Biochemist: A lone cysteine sits in a loop of our target, a nucleoid-associated protein from Planctomycetota, and the binder is a nanobody. We number each chain sequentially, not by an antibody scheme.

Target: MFKGLGNLGNIASMMGSLQSLPQKIEELNERMKSERVTGSSPCGRVSVTMNGAGQVESVQIEEGLQGSESEQAVMEATNEAGASAKELFASSIRDMTSEMDLNLPGMDGILSSLTGR

Starting nanobody: QVQLQESGGGLVQAGGSLRLSCAASGRTSSIYAMGWFRQAPGKEREFVATIKLRLGRTYYTDSVKGRFTISRDNAKNTVYLQMNSLKPDDTAVYYCAAVNNYDFLPGKEEYYDYWGQGTQVTVSS

Structural biologist: All the structures and outcomes we discuss are computed, and none has been checked at the bench. Each step mutates the template, our best design so far. The starting nanobody has no reliably modelled pose.

Biochemist: Is R54F/Y59T/D103S better, worse or a tie?

Structural biologist: Predicted worse. It removes a charge from CDR2 and another from CDR3, and shrinks the tyrosine at 59. Neither design docks convincingly, so contacts cannot explain the difference.

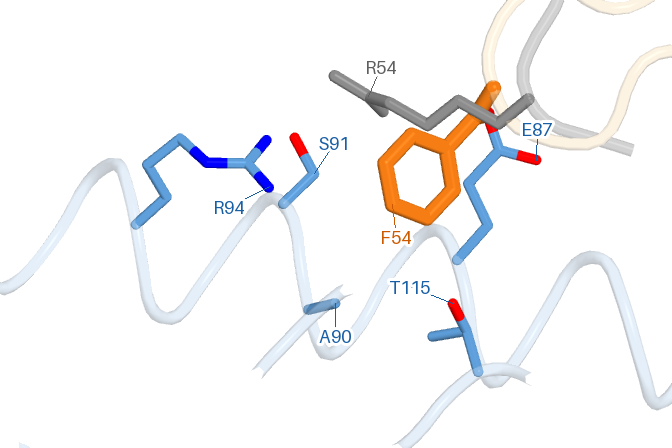
R54F near target Glu87, Ser91 and Arg94, with the old side chain gray, the new one orange and target residues blue. Dashes in these pictures mark polar contacts in a single prediction; the text counts only contacts that most of the models share.

Biochemist: How would you classify R54V/L55G/Y102G?

Structural biologist: Affinity-reducing, by prediction. Glycines in CDR2 and CDR3 may loosen both loops, but there is still no dependable pose to check that against. The starting template stays.

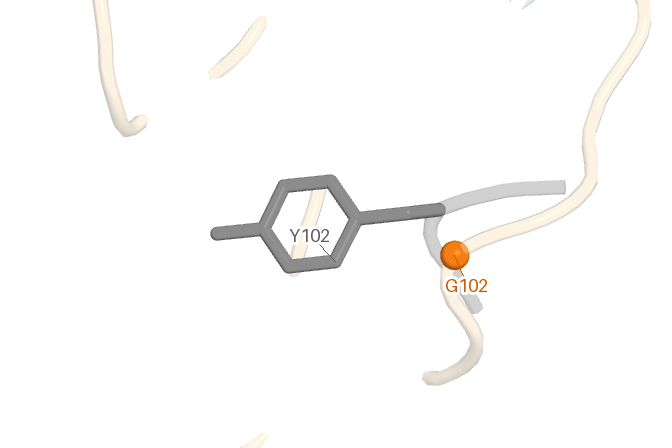
Y102G, with the old binder overlaid on the new pose and no target residue close enough to draw.

Biochemist: Is Y32R/Y59I/D103Y bad news for binding?

Structural biologist: No, predicted binding improves, and a defined pose appears. The nanobody's Tyr103 lies against target Arg36, Val37, Thr38 and Thr49, on the strands. Arg32 in CDR1 hydrogen-bonds to the target's helical Ser91, while Ile59 just grazes target Pro42. An aromatic ring may cover that strand surface better than a short aspartate, though the three mutations share the credit. This becomes the template.

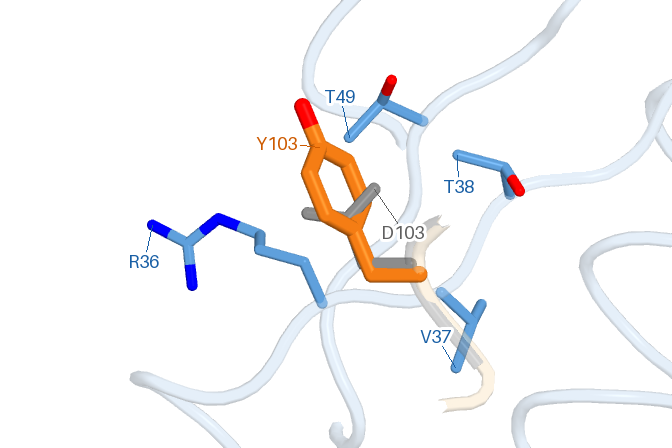
D103Y beside target Arg36, Val37, Thr38 and Thr49.

Biochemist: What is the verdict on R54I/Y103D/F104Y?

Structural biologist: Worse in the prediction, and the pose becomes uncertain. In the template, Arg54 forms a salt bridge with target Glu87, though it also sits near the like charge of target Arg117. Isoleucine removes both interactions, and aspartate gives up the ring at 103. Phe104 bonds to target Thr38 through its backbone, so the added hydroxyl's role is unclear.

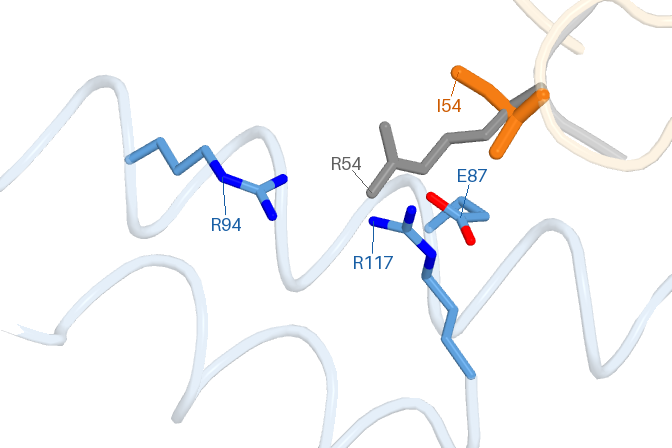
R54I overlaid on the earlier pose, near target Glu87, Arg94 and Arg117.

Biochemist: Does K52H/L55Y/Y102D enhance affinity or reduce it?

Structural biologist: It is predicted to reduce it sharply, leaving no trustworthy pose. The template's Lys52 links the target's strand and helix, bonding to the Thr38 backbone and pairing with Glu80. Histidine is shorter and mostly uncharged. Tyr102 rests on target Val37, Glu87 and Leu88, where aspartate would bring acid near acid. Leu55 has only a glancing contact to lose, with target Ala83.

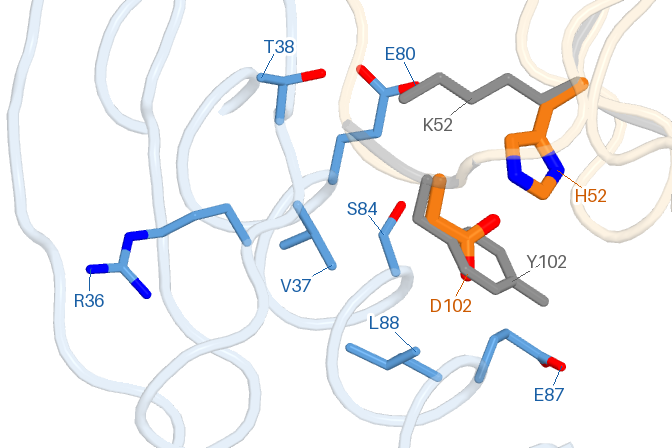
Y102D and K52H overlaid on the earlier pose, near target Val37, Thr38, Glu80, Glu87 and Leu88.

Biochemist: Would binding suffer with Y102M/Y103W/F104L?

Structural biologist: Yes, badly, according to the prediction, and no pose is convincing. Three consecutive CDR3 aromatics change, all in contact with target Thr38. The replacements are hydrophobic, so I infer that shape matters here beyond greasiness.

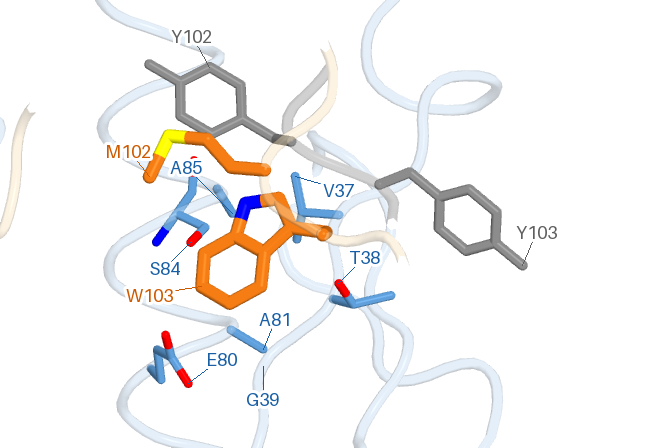
Y103W and Y102M overlaid on the earlier pose, near target Val37, Thr38, Glu80 and Ser84.

Biochemist: Better or worse for R54I/Y102P/Y103E?

Structural biologist: Predicted better, with a shifted pose. Pro102 leaves the helix contacts of the old tyrosine, leans on target Arg36 and makes backbone hydrogen bonds to Thr38 and Thr49. Glu103 lies along target Thr49 and Gln60 and bonds to Ser58. Ile54 trades the salt bridge for packing against target Val37, Ser84 and Glu87.

Elsewhere, the nanobody's Arg32 switches from target Ser91 to the Arg36 backbone, and its Lys52 gains a bond to Ser40. Proline may brace CDR3 along the strands while glutamate reaches a polar partner. R54I also features in an earlier setback, so context seems to matter. All three are carried forward.

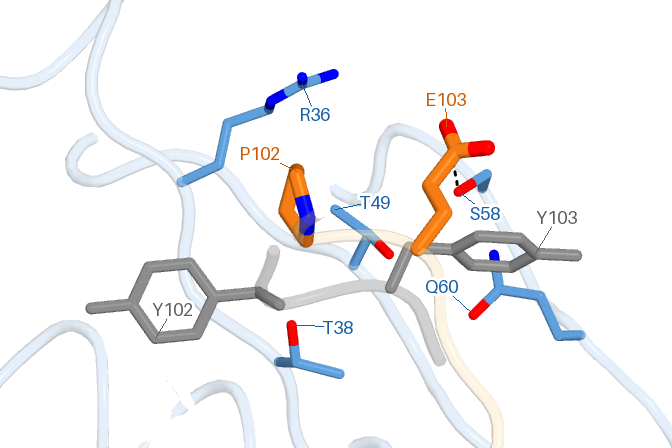
Y102P and Y103E with target Arg36, Thr38, Thr49, Ser58 and Gln60, the old binder overlaid on the new pose.

Biochemist: Which class does I54R/L55I/P102Y fall into?

Structural biologist: Strongly affinity-reducing, as modelled. Tyr102 returns to target Val37, Glu87 and Leu88, and the pose shifts. The nanobody's Arg32 loses the Arg36 backbone, and its Lys52 loses Ser40. Arg54 regains the Glu87 salt bridge but nears the positive target Arg94. Where Leu55 touches target Ala83, Ser84 and Glu87, isoleucine keeps only Ala83. Regaining a salt bridge evidently need not offset such losses.

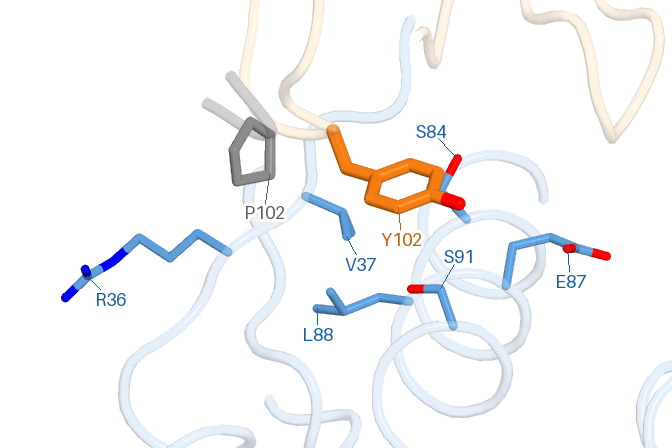
P102Y near target Val37, Glu87 and Leu88, the old binder overlaid on the new pose.

Biochemist: Is R57S/P102Y/E103Y bad news?

Structural biologist: Yes, predicted binding drops, and the nanobody docks differently. Tyr102 hydrogen-bonds to target Glu87 and Tyr103 to Arg36, but Glu103's bond to target Ser58 is gone. Arg57's contact with target Glu80 gives way to a serine that only brushes Ala83 and Glu87. The new bonds apparently do not compensate.

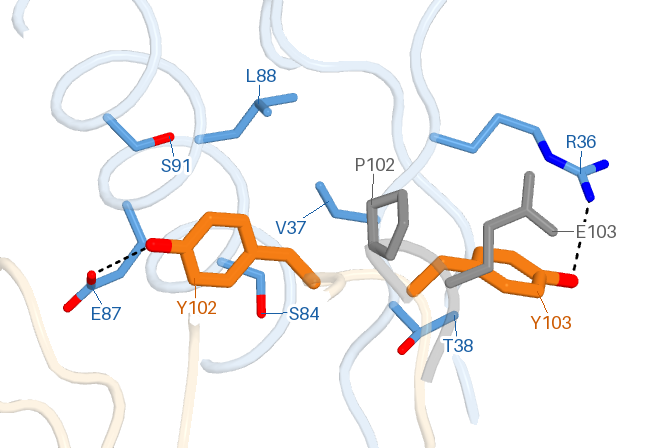
P102Y and E103Y near target Arg36, Thr38 and Glu87, the old binder overlaid on the new pose.

Biochemist: How do you tag R57I/L105I/G107N?

Structural biologist: Much worse by prediction, with no settled pose. The template's Leu105 nestles among target Arg45, Val46, Gln60 and Glu62, where an isomer that branches nearer the backbone may fit poorly. Gly107 skims target Gly44, perhaps leaving little room for asparagine. Position 57 also loses its charge beside target Glu80.

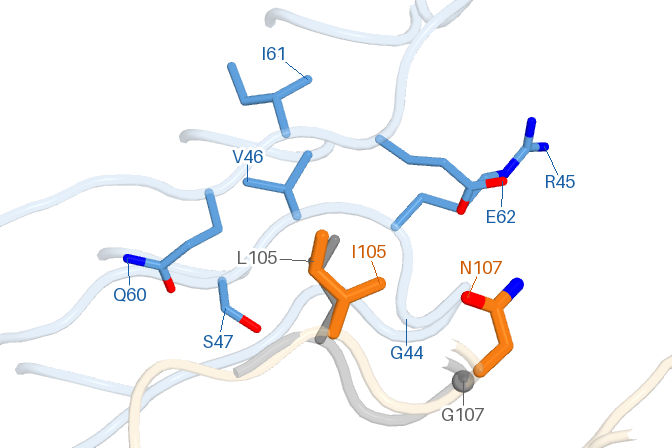
L105I and G107N overlaid on the earlier pose, near target Gly44, Arg45, Val46, Gln60 and Glu62.

Biochemist: Is L55I/P102Y/E103Y enhancing, reducing or neutral?

Structural biologist: Markedly reducing, in the model. Ile55 keeps only target Ala83, Tyr102 settles on Val37, Glu87 and Leu88, and Tyr103 covers Arg36 through Thr38 and Thr49. The pose shifts, and the bonds to the target's Arg36 backbone, Ser40 and Ser58 disappear. Each return of tyrosine at 102 moves the nanobody, which suggests that proline helps set its position.

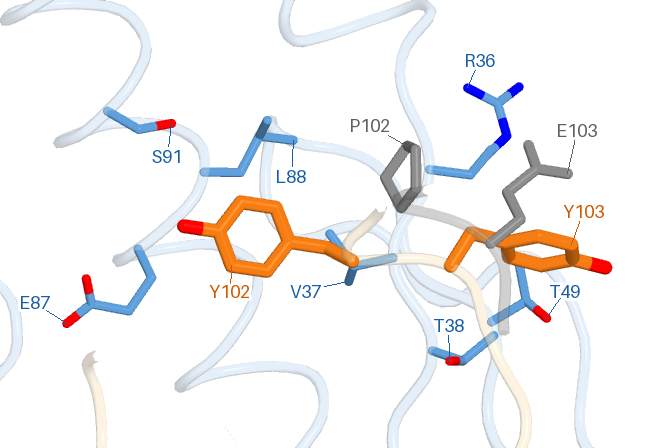
P102Y and E103Y near target Arg36, Val37, Thr38, Glu87 and Leu88, the old binder overlaid on the new pose.

Biochemist: Does K52Q/P102S/F104N hurt binding?

Structural biologist: Yes, the predicted loss is large, and docking becomes unreliable. Glutamine cannot reproduce Lys52's salt bridge to target Glu80. Serine lacks proline's rigidity, and asparagine removes the ring that Phe104 lays on target Thr38 while its backbone bonds to Ser47. Any of these could be responsible.

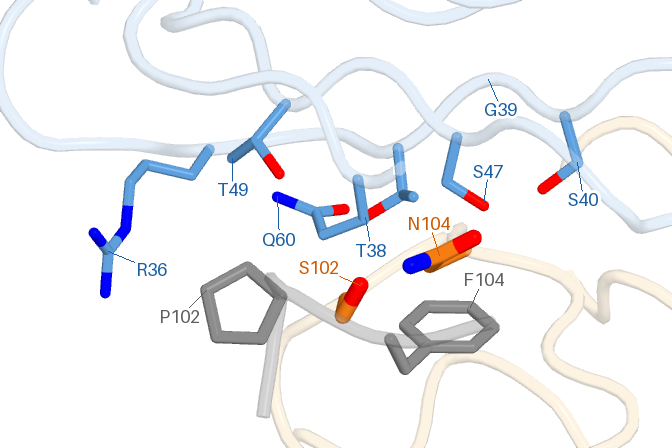
F104N and P102S overlaid on the earlier pose, near target Arg36, Thr38, Ser47 and Thr49.

Biochemist: Where does I54R/L55I/R57S land?

Structural biologist: Better, the prediction says. These CDR2 residues all face the target's helix. Arg54 lies against Glu87 and Leu88, without a salt bridge. Ile55 moves from leucine's contacts to the target's Glu80, Ser84 and Arg117. Ser57 hydrogen-bonds to target Glu80, which arginine merely rests against. Lys52 gives up some packing with target Ser40 but keeps the bond.

Each mutation has appeared in a poorer variant, always alongside P102Y. I infer that they suit the helix when CDR3 holds this arrangement. This is the new template.

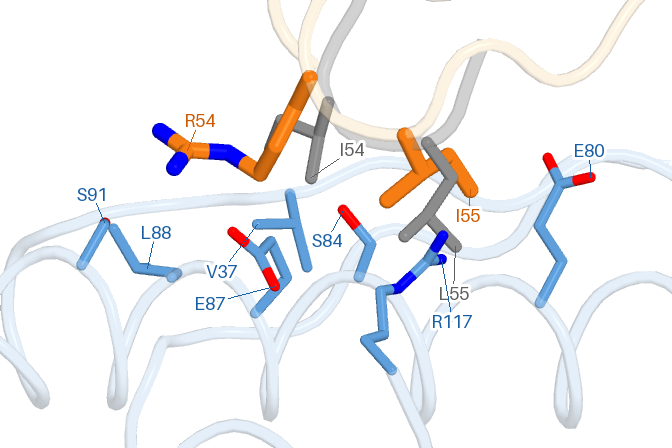
L55I and I54R with target Glu80, Ser84, Glu87, Leu88 and Arg117.

Biochemist: How does R32Y/S57R/F104Y classify?

Structural biologist: As a large predicted loss of affinity, without a credible pose. It replaces the arginine that bonds to the target's Arg36 backbone and the serine that bonds to Glu80, and adds a hydroxyl to the ring on target Thr38. An earlier template accommodates Arg57, so I would look first at 32 and 104.

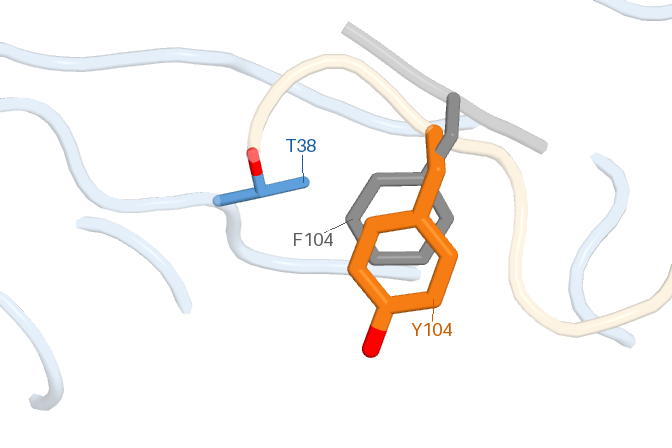
F104Y beside target Thr38.

Biochemist: Is R54A/I55L/L105T bad news for binding?

Structural biologist: Yes, predicted binding falls steeply, and the pose is no longer dependable. Alanine probably cannot cover target Glu87 and Leu88, and threonine is small and polar for Leu105's niche by target Val46. Leucine at 55 serves in earlier templates, making it a weaker suspect.

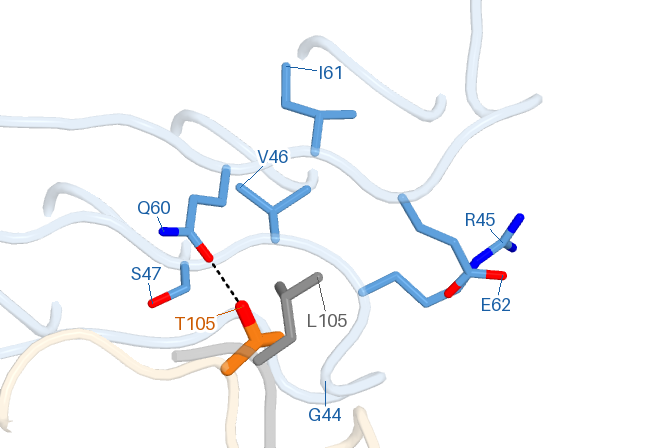
L105T among target Arg45, Val46, Gln60 and Glu62.

Biochemist: Better, worse or a tie for R54M/P102W/E103H?

Structural biologist: Predicted worse. Trp102 spreads across target Val37, Glu87, Leu88 and Ser91, and the pose shifts much as it does with tyrosine, costing the bonds to the target's Arg36 backbone and Ser40. His103 bonds to target Thr38 instead of Ser58, and Met54 keeps Glu87 but loses Leu88. Extra aromatic contact seems a poor exchange for that network.

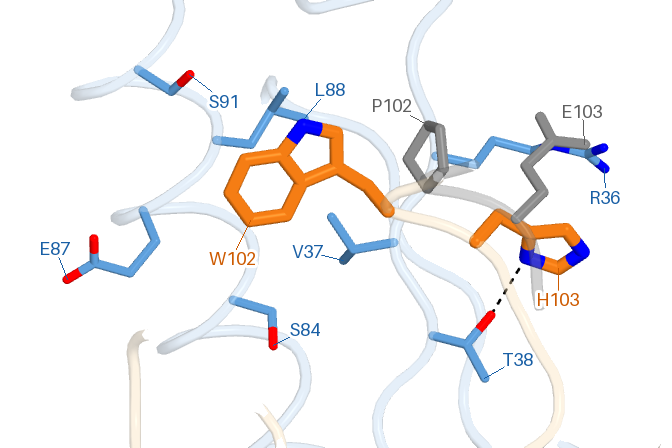
P102W and E103H near target Arg36, Thr38, Glu87 and Leu88, the old binder overlaid on the new pose.

Biochemist: And how would you class R54K/S57K/L105N?

Structural biologist: Severely affinity-reducing, by prediction, with no clear pose. Lysines might seem suited to target Glu87 and Glu80, but the template uses packing and a short hydroxyl there. Asparagine also puts a polar amide in Leu105's niche. Every variant replacing that leucine loses its pose, although none changes it alone.

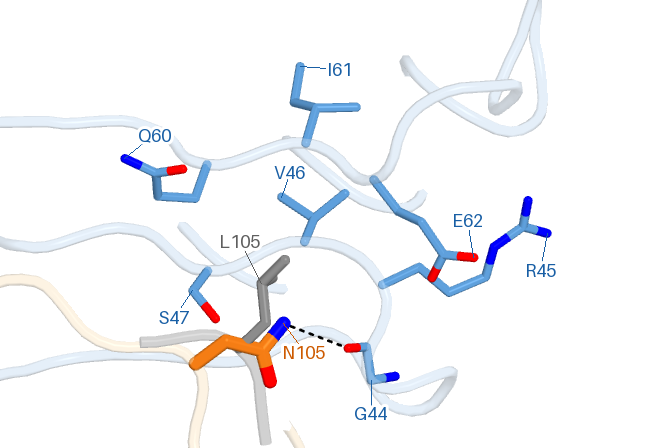
L105N among target Arg45, Val46, Gln60 and Glu62.

Biochemist: Which design comes out best overall?

Structural biologist: The template from the I54R/L55I/R57S step, which is predicted to be far better than the start and has a confidently modelled interface. Its net mutations are Y32R/L55I/R57S/Y59I/Y102P/D103E.

Final nanobody: QVQLQESGGGLVQAGGSLRLSCAASGRTSSIRAMGWFRQAPGKEREFVATIKLRIGSTIYTDSVKGRFTISRDNAKNTVYLQMNSLKPDDTAVYYCAAVNNPEFLPGKEEYYDYWGQGTQVTVSS

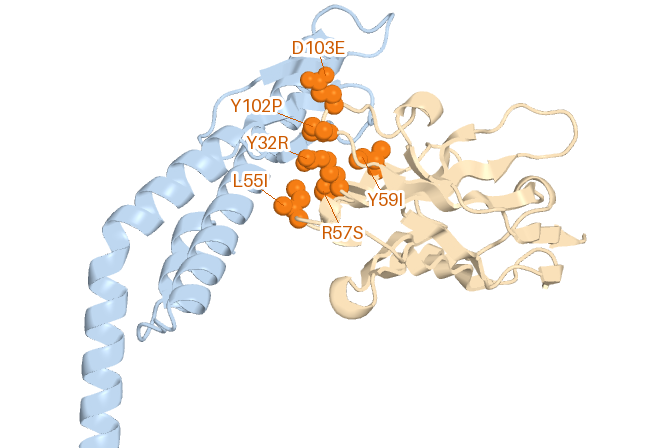
The whole final complex, with the target pale blue, the binder pale orange and side chains that differ from the start as orange spheres.

Biochemist: So what does this target want from a binder?

Structural biologist: Along its strands, the predictions favor a CDR3 with rigid proline at 102, glutamate at 103 reaching target Ser58, phenylalanine at 104 over Thr38, and leucine at 105 beside Val46. The nanobody's Ile59 and Pro106 meet the target loop at Gly44, next to that lone cysteine, and its Lys108 touches Glu62.

They also favor long, positive side chains at 32, for the target's Arg36 backbone, and at 52, to link Thr38, Ser40 and Glu80. Against the helix, they favor arginine at 54 and isoleucine at 55 for packing, with serine at 57 bonding to target Glu80.

Since mutations always come in groups, these preferences are inferences. The predictions argue against bulky aromatics at 102 in this arrangement, against replacing Lys52, Phe104 or Leu105, and against counting on a salt bridge to target Glu87 at the expense of the hydrogen bonds along the strands.